# Mutating a minibinder against a Micromonospora DUF3459 protein

The target is a DUF3459 domain-containing protein from Micromonospora, possibly a single domain of it.

Target sequence: MREQPPGKSRPDLSDPRLDRVEVRHGDRFLLMRRGEHLVVANLAGKAQRINLPGMVRTVLLATGTGVTVMRDGIELSAETAAIVAL

Starting binder: PSEWERRFRALREALDALEASRDPETLRRILRILPKIHEASAGNPEALRIFEEFVEDFLDNLEEAENQ

A model of the two together, with the target as the first chain:
Amino acid sequence: MREQPPGKSRPDLSDPRLDRVEVRHGDRFLLMRRGEHLVVANLAGKAQRINLPGMVRTVLLATGTGVTVMRDGIELSAETAAIVAL
Amino acid sequence: PSEWERRFRALREALDALEASRDPETLRRILRILPKIHEASAGNPEALRIFEEFVEDFLDNLEEAENQ
């Protein structure tokens, strides 16, 4: 079960031989990255700013109206998710 | 759509196995939001394809990690 400390030592998420899908969770958010696309979700019951690994170029989809793009991240309303391109 | 229900169930089981000892409430919230993203993508073919590829690649990565 505990095969996974924080960081890039996880072969299932950061293995360079695999697609660049990364799944991260933490302070009530989910971040999945595949190439230049991200699925980012605020899992909290309040608005949250989530740092992203790059600047958002496009918001392709949002599950709600509370999406604010910032230079180094995105702010999402409670329980709101977006698909973005970097 | 019923194929995607199976894929979401598989993703749920994989995340549950990964998260069960850390934060069950976070897992519940993930399982609630992923179907909402998929449903919201239904009218947007580009978004839908991107999201479905994320899920497929994540499941593939988990399968390979289990073989380690």

All structures and outcomes here are computed predictions, and none comes from measurement.

## Round 1: I50K + F54I

Q: What do I50K + F54I, in helix 3, do to the starting binder, our first reference?

A: Predicted binding is weaker, so both mutations are dropped. K50 still touches target H37 and adds L60. I54 keeps much of the phenylalanine's patch, including target M32 and V39, but loses V21 and R33. Either the reduced coverage or a charge beside nonpolar L60 could be the cost.

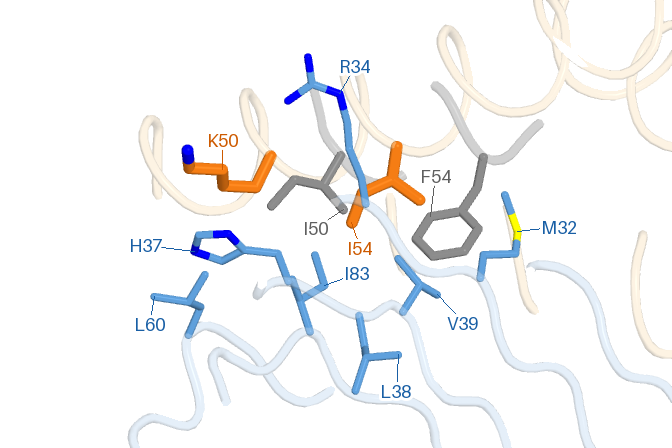
F54I and I50K near target M32, R34, H37, V39 and L60, with old side chains gray, new ones orange and target residues blue. The close-ups each come from a single predicted structure, whose polar contacts are dashed; the text counts only contacts that most of the models share.

## Round 2: L31G

Q: What happens when L31G removes a side chain from helix 2?

A: The modelled interface improves, and this design becomes the reference. Neither leucine nor glycine makes steady contact with the target. Elsewhere, binder E25 gains target R28, while binder E53 stops packing against target R34 and binder F54 loses target H37 and L38. These contacts do not explain the gain.

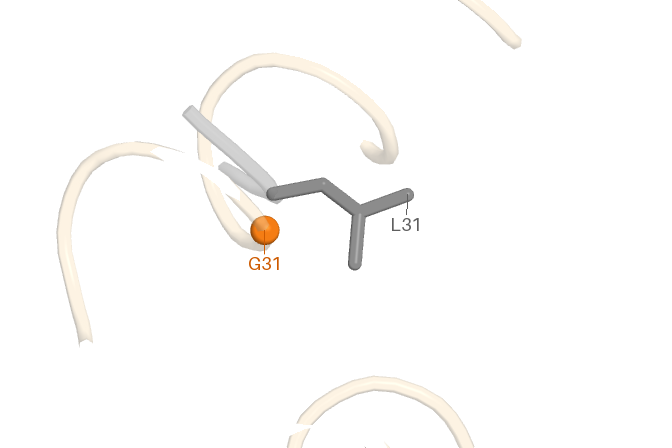
L31G, with no target residue near enough to draw.

## Round 3: L34Y + F51I

Q: How does the binder fare with L34Y + F51I, in helices 2 and 3?

A: It is a far poorer predicted binder, with no reliable placement on the target, and the reference stays. Binder F51 had rested on target V39 and I83, while binder L34 had no steady contact. Isoleucine may fill that hydrophobic patch badly, or tyrosine may crowd its neighbours.

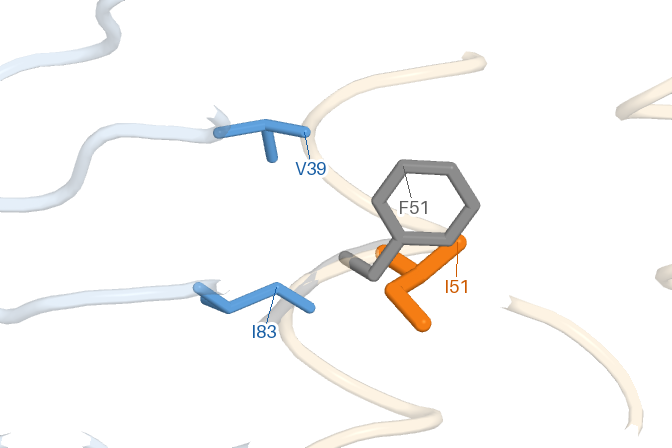
F51I beside target V39 and I83.

## Round 4: A47F + I50Y

Q: What comes of adding aromatic rings to helix 3 with A47F + I50Y?

A: Predicted binding is much weaker, and the pair is discarded. In the reference, binder A47 lies against target L61 and binder I50 against target H37. The rings may be too bulky there, but the variant's position is too uncertain to show new contacts.

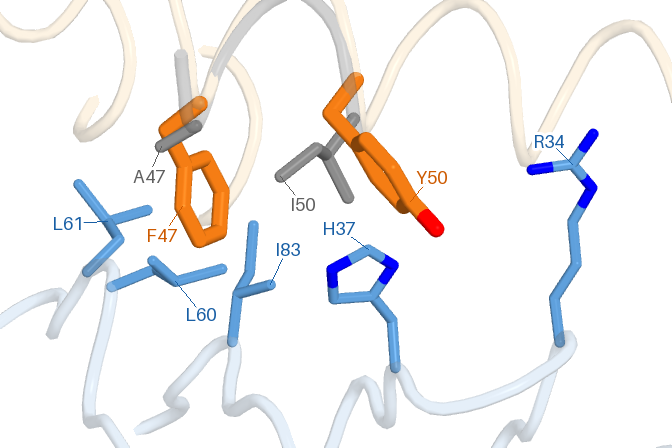
A47F and I50Y laid onto the earlier design's pose, near target R34, H37, L60, L61 and I83.

## Round 5: I30R + F58M

Q: How do I30R + F58M, in helices 2 and 3, compare with the reference?

A: Predicted binding is about the same, and neither is kept. R30 only grazes target L43, where isoleucine packed. M58 keeps target V21 and exchanges L18 for V23 and M32. The binder shifts, its R29 gaining target E79 while its E25 and I33 lose target R28 and A41, respectively. Gains and losses may cancel.

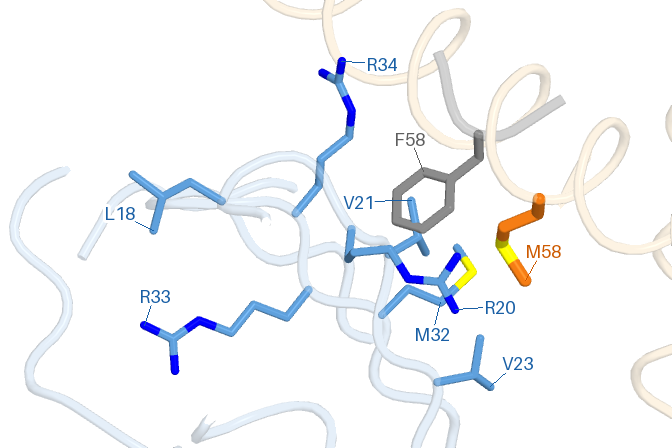
F58M among target L18, V21, V23 and M32.

## Round 6: E25W

Q: What does E25W do near the start of helix 2?

A: The modelled interface holds level, so the reference stands. Tryptophan keeps the contact with target R28 and reaches L43. However, target R28 loses its salt bridge to binder D23, along with its unfavorable closeness to binder R29, which suggests an even trade.

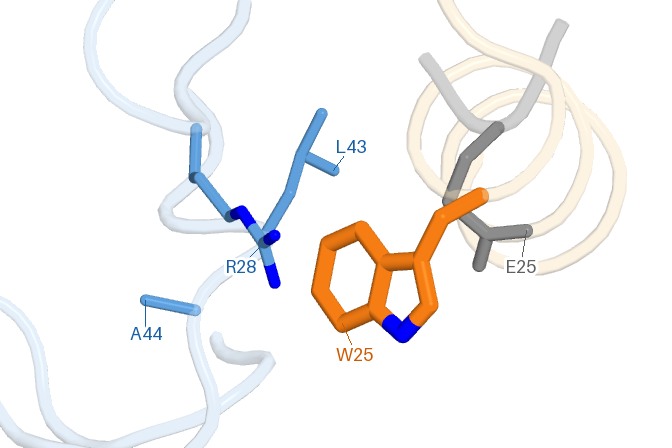
E25W beside target R28, L43 and A44.

## Round 7: A14S + I30T + A65N

Q: What follows from A14S + I30T + A65N, one polar mutation per helix?

A: Predicted binding hardly changes, and none is adopted. Binder positions 14 and 65 lack steady contacts before and after. T30 merely brushes target H25 and L43. As the binder shifts, its T26 meets target L43, perhaps standing in for the isoleucine, and its R29 meets target E79. Binder E25 leaves target R28 and nears the like-charged E79.

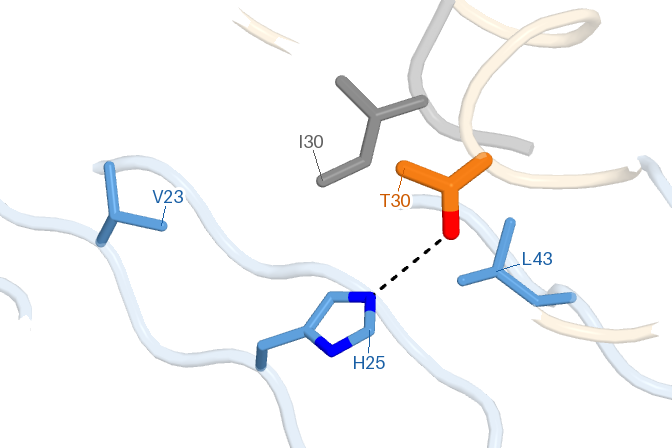
I30T near target V23, H25 and L43.

## Round 8: A14V

Q: What is the effect of A14V in helix 1?

A: The result is a comparable predicted binder, and alanine stays. Valine makes no lasting target contact either, so its extra hydrophobic surface appears unused. Binder F58 picks up target R34 without evident benefit.

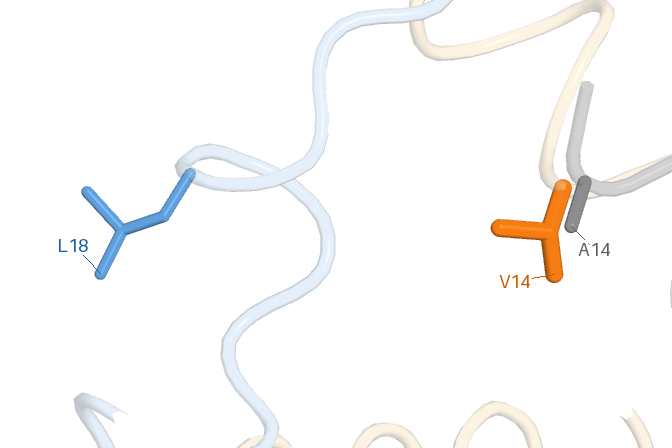
A14V with target L18.

## Round 9: A40I

Q: How does A40I, late in helix 2, affect the design?

A: Predicted binding stays much as it was, and the mutation is set aside. Isoleucine lies against target L61 and T63 just as alanine does, while binder E25 loses target R28. The site seems to accept extra bulk without rewarding it.

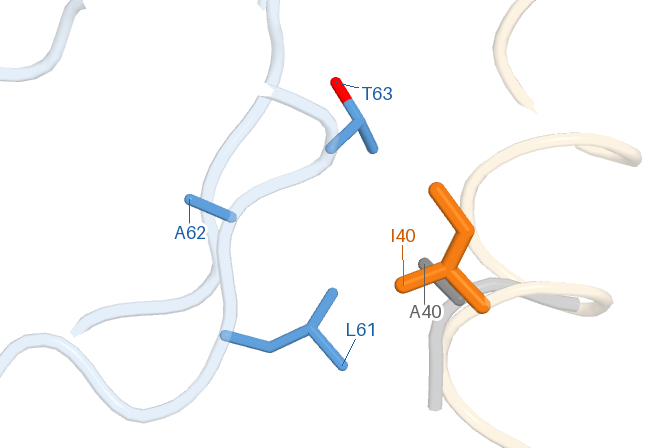
A40I beside target L61, A62 and T63.

## Round 10: A65M

Q: What does A65M do toward the end of helix 3?

A: The modelled interface is essentially unchanged, and the reference remains. Methionine is longer and more flexible than alanine, but it too finds no consistent partner on the target.

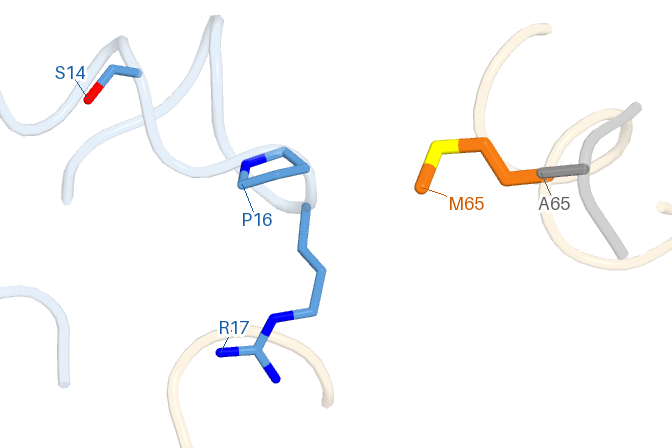
A65M near target S14, P16 and R17.

## Round 11: L18E + D57Y

Q: Where do L18E + D57Y, in helices 1 and 3, leave the binder?

A: Predicted binding is similar, and neither is retained. Glutamate gives up binder L18's faint contact with target L18. Y57 still leans on target R34 but cannot form the aspartate's salt bridges to R20 and R34. The contacts do not explain why this costs so little.

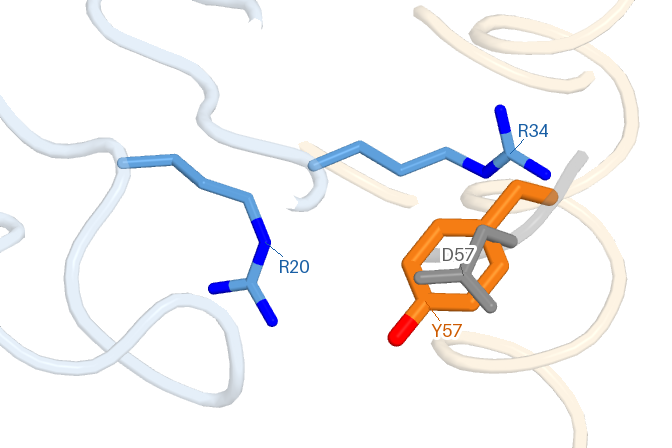
D57Y with target R20 and R34.

## Round 12: E25Q

Q: What happens when E25Q removes a charge from helix 2?

A: The modelled interface neither improves nor deteriorates appreciably, so glutamate stays. Glutamine only skims target R28, where glutamate packed. Together with E25W, this suggests that the binder does not depend on an acid here.

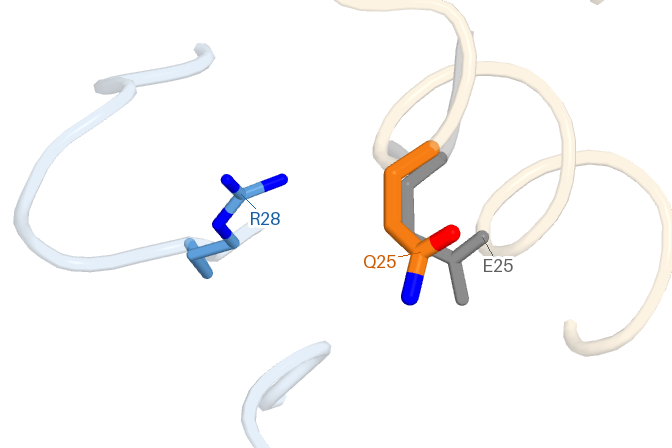
E25Q beside target R28.

## Round 13: R29Q + L34Y

Q: How do R29Q + L34Y fare together in helix 2?

A: The modelled interface deteriorates sharply, and both are dropped. Q29 removes a like charge near target R28 and still touches L43, but loses the arginine's hydrogen bond to the L43 backbone. Y34 reaches target M32, which leucine did not, and binder I30 loses target L43. A looser hold on L43 is a plausible cause. L34Y also featured in round 3's large loss, though neither round isolates it.

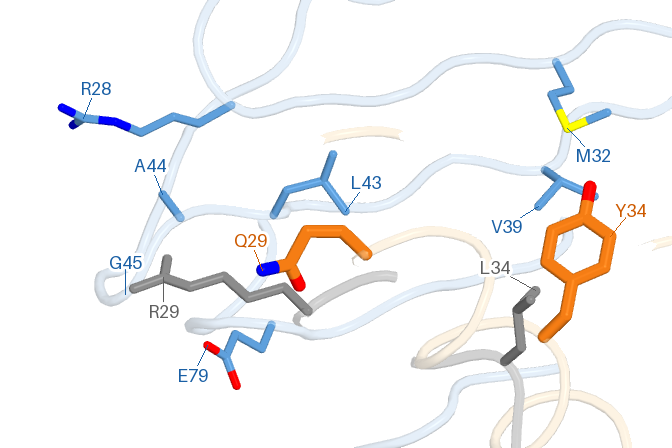
R29Q and L34Y among target R28, M32, V39, L43 and E79.

## Round 14: I30V + I33N

Q: What results from replacing isoleucines in helix 2 with I30V + I33N?

A: Predicted binding is stronger, making this the new reference. V30 trades packing on target L43 for light contact with L30 and L43. N33 keeps target L43, gives up A41 and A81, and hydrogen bonds to E79. Binder F54 also regains target H37 and L38. An amide may suit this boundary between nonpolar and acidic surface, but neither mutation can be credited alone.

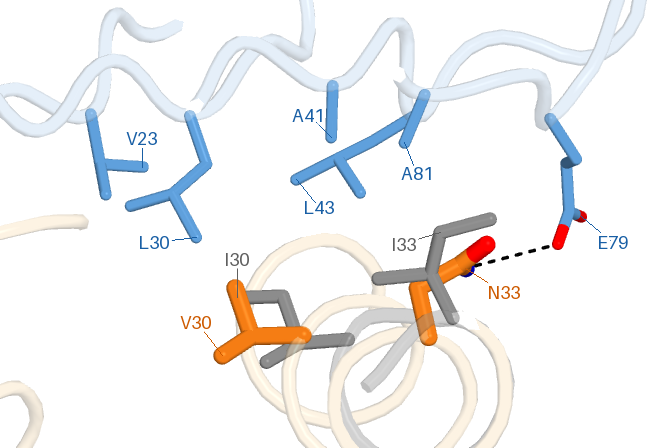
I33N and I30V near target L30, A41, L43, E79 and A81.

## Round 15: K36R + E46Y

Q: How does the design respond to K36R + E46Y, in helices 2 and 3?

A: It is an equivalent predicted binder, and the reference holds. R36 forms a salt bridge with target E79, which lysine hardly reached, and Y46 settles on target L60, which glutamate only grazed. Binder S41 and E53 gain packing on target L61 and R34, respectively. Why these additions bring no benefit is unclear.

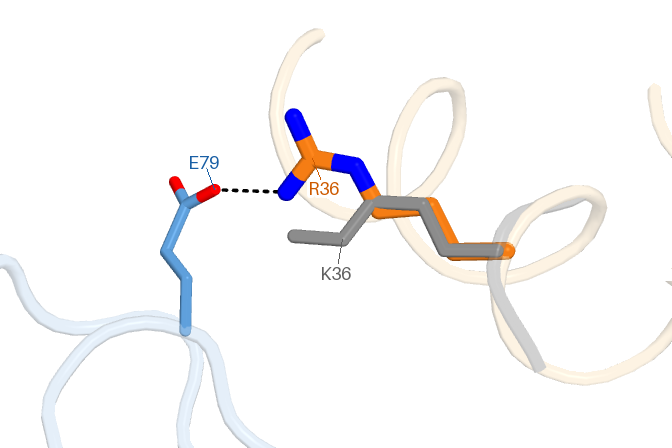
K36R with target E79.

## Round 16: E46L + Q68L

Q: What do E46L + Q68L, in helix 3 and at the C terminus, bring?

A: Predicted binding is far weaker, so both are rejected. Binder L46 brushes target L60 as glutamate did, and binder L68 firms up a faint contact with target R17. Elsewhere, binder L18 stops packing on target L18, and binder N33 loses its hydrogen bond to target E79. These modest changes do not readily explain so large a drop.

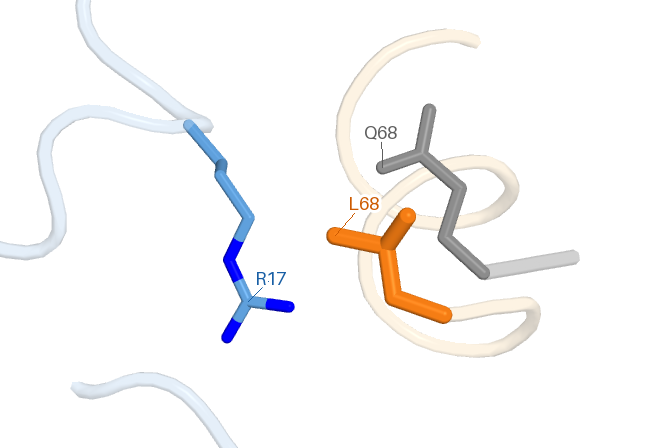
Q68L beside target R17.

## Round 17: F51L + D57T

Q: What is the outcome of F51L + D57T in helix 3?

A: The modelled interface deteriorates greatly, and the reference is kept. L51 loses the phenylalanine's hold on target V39 and I83. T57 replaces salt bridges to target R20 and R34 with packing there and on V21, plus a hydrogen bond to R34. Binder E19 gains target H25, while binder L18 and N33 suffer the same losses as in round 16. Since round 11 tolerated losing the aspartate, the missing ring is the likelier cause.

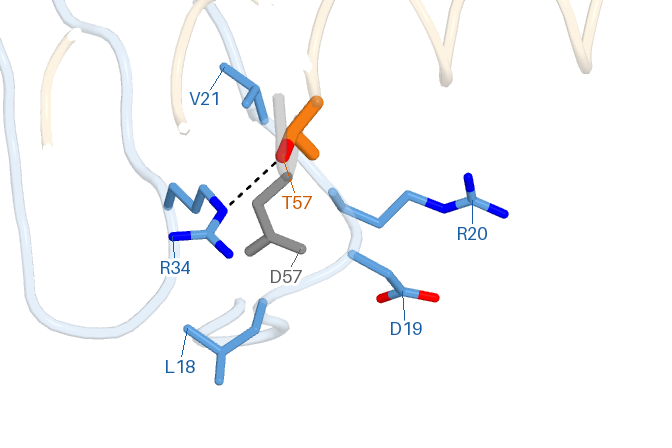
D57T near target R20, V21 and R34.

## Round 18: F54M + D60E

Q: How do F54M + D60E, also in helix 3, turn out?

A: They give a better predicted binder, which becomes the reference. M54 covers most of the phenylalanine's patch, exchanging target L38 for V21. E60 forms a salt bridge with target R20, where the shorter aspartate had no steady contact. Binder L11 gains target M32, binder D57 packs against target R20 and V21, and binder A40 loses target L61. Methionine's flexibility and glutamate's reach may each contribute.

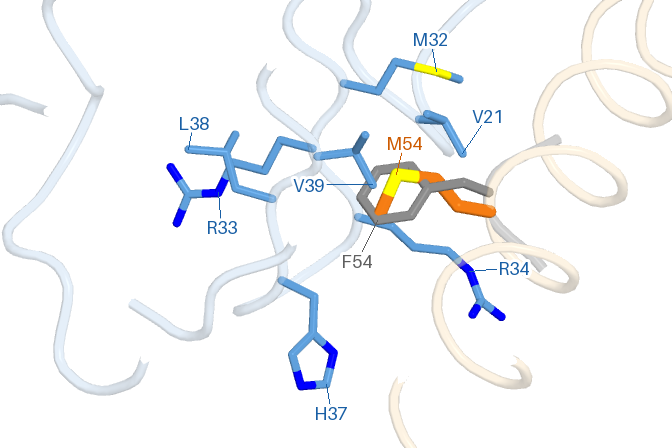
F54M among target V21, M32, R33, R34, H37, L38 and V39.

## Round 19: T26F + K36R + S41T

Q: What do T26F + K36R + S41T do along helix 2?

A: The modelled interface improves, and all three are carried forward. F26 trades threonine's hydrogen bond to target R28 for packing on H25 and L43. R36 again bridges to target E79, and T41 rests on target L61, which serine only skimmed. Binder E25 loses target R28, and binder N33 loses its bond to target E79. K36R brought no net gain in round 15, hinting that the new packing matters, though no mutation is isolated.

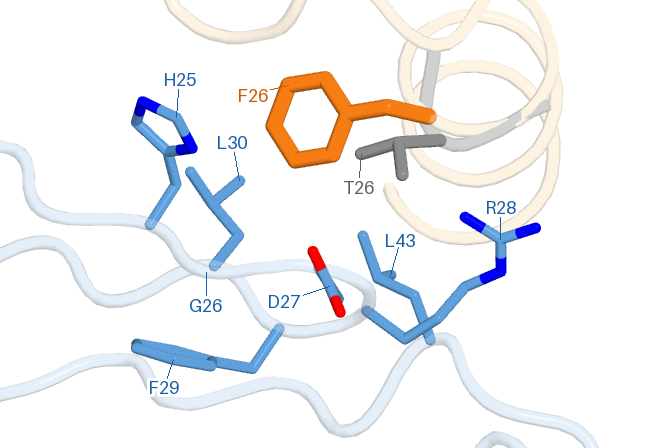
T26F beside target H25, R28, L30 and L43.

## The resulting design: T26F + I30V + L31G + I33N + K36R + S41T + F54M + D60E

The round 19 design is the best overall. It is a far better predicted binder than the start, and its interface is modelled with confidence.

Final binder: PSEWERRFRALREALDALEASRDPEFLRRVGRNLPRIHEATAGNPEALRIFEEMVEDFLENLEEAENQ

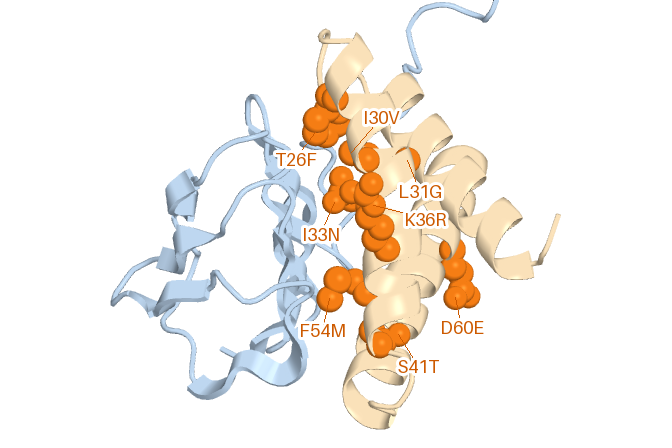
The whole final complex, with the target pale blue, the binder pale orange and side chains that differ from the start as orange spheres.

## What this target wants from a binder

The predictions favor hydrophobic side chains from helix 3 lying across the target's strands. Binder F51 covers target V39 and I83, binder M54 spans the patch around target M32, and binder F58 meets target V21 and V23. Position 51 appears to need its ring, while 54 accepts phenylalanine or methionine. Nearby, a small A47 and nonpolar I50 seem to suit target L61 and H37.

On helix 2, the favored design surrounds target L43 with aromatic F26, polar N33 and R29, which hydrogen bonds to its backbone. Complementary charges line the edges: binder R32 and R36 pair with target E79, and binder E53, D57 and E64 with target R20 or R34. Salt bridges alone, however, are a poor guide to predicted binding, and L31G shows that a position without target contacts can matter.

The predictions argue against aliphatic replacements for binder F51, and against L34Y, particularly with R29Q. They also disfavor I50K + F54I, A47F + I50Y and E46L + Q68L. All these warnings come from combined mutations, so blame on any one residue is an inference. The mutations tried at binder positions 14, 25, 40 and 65 make little predicted difference.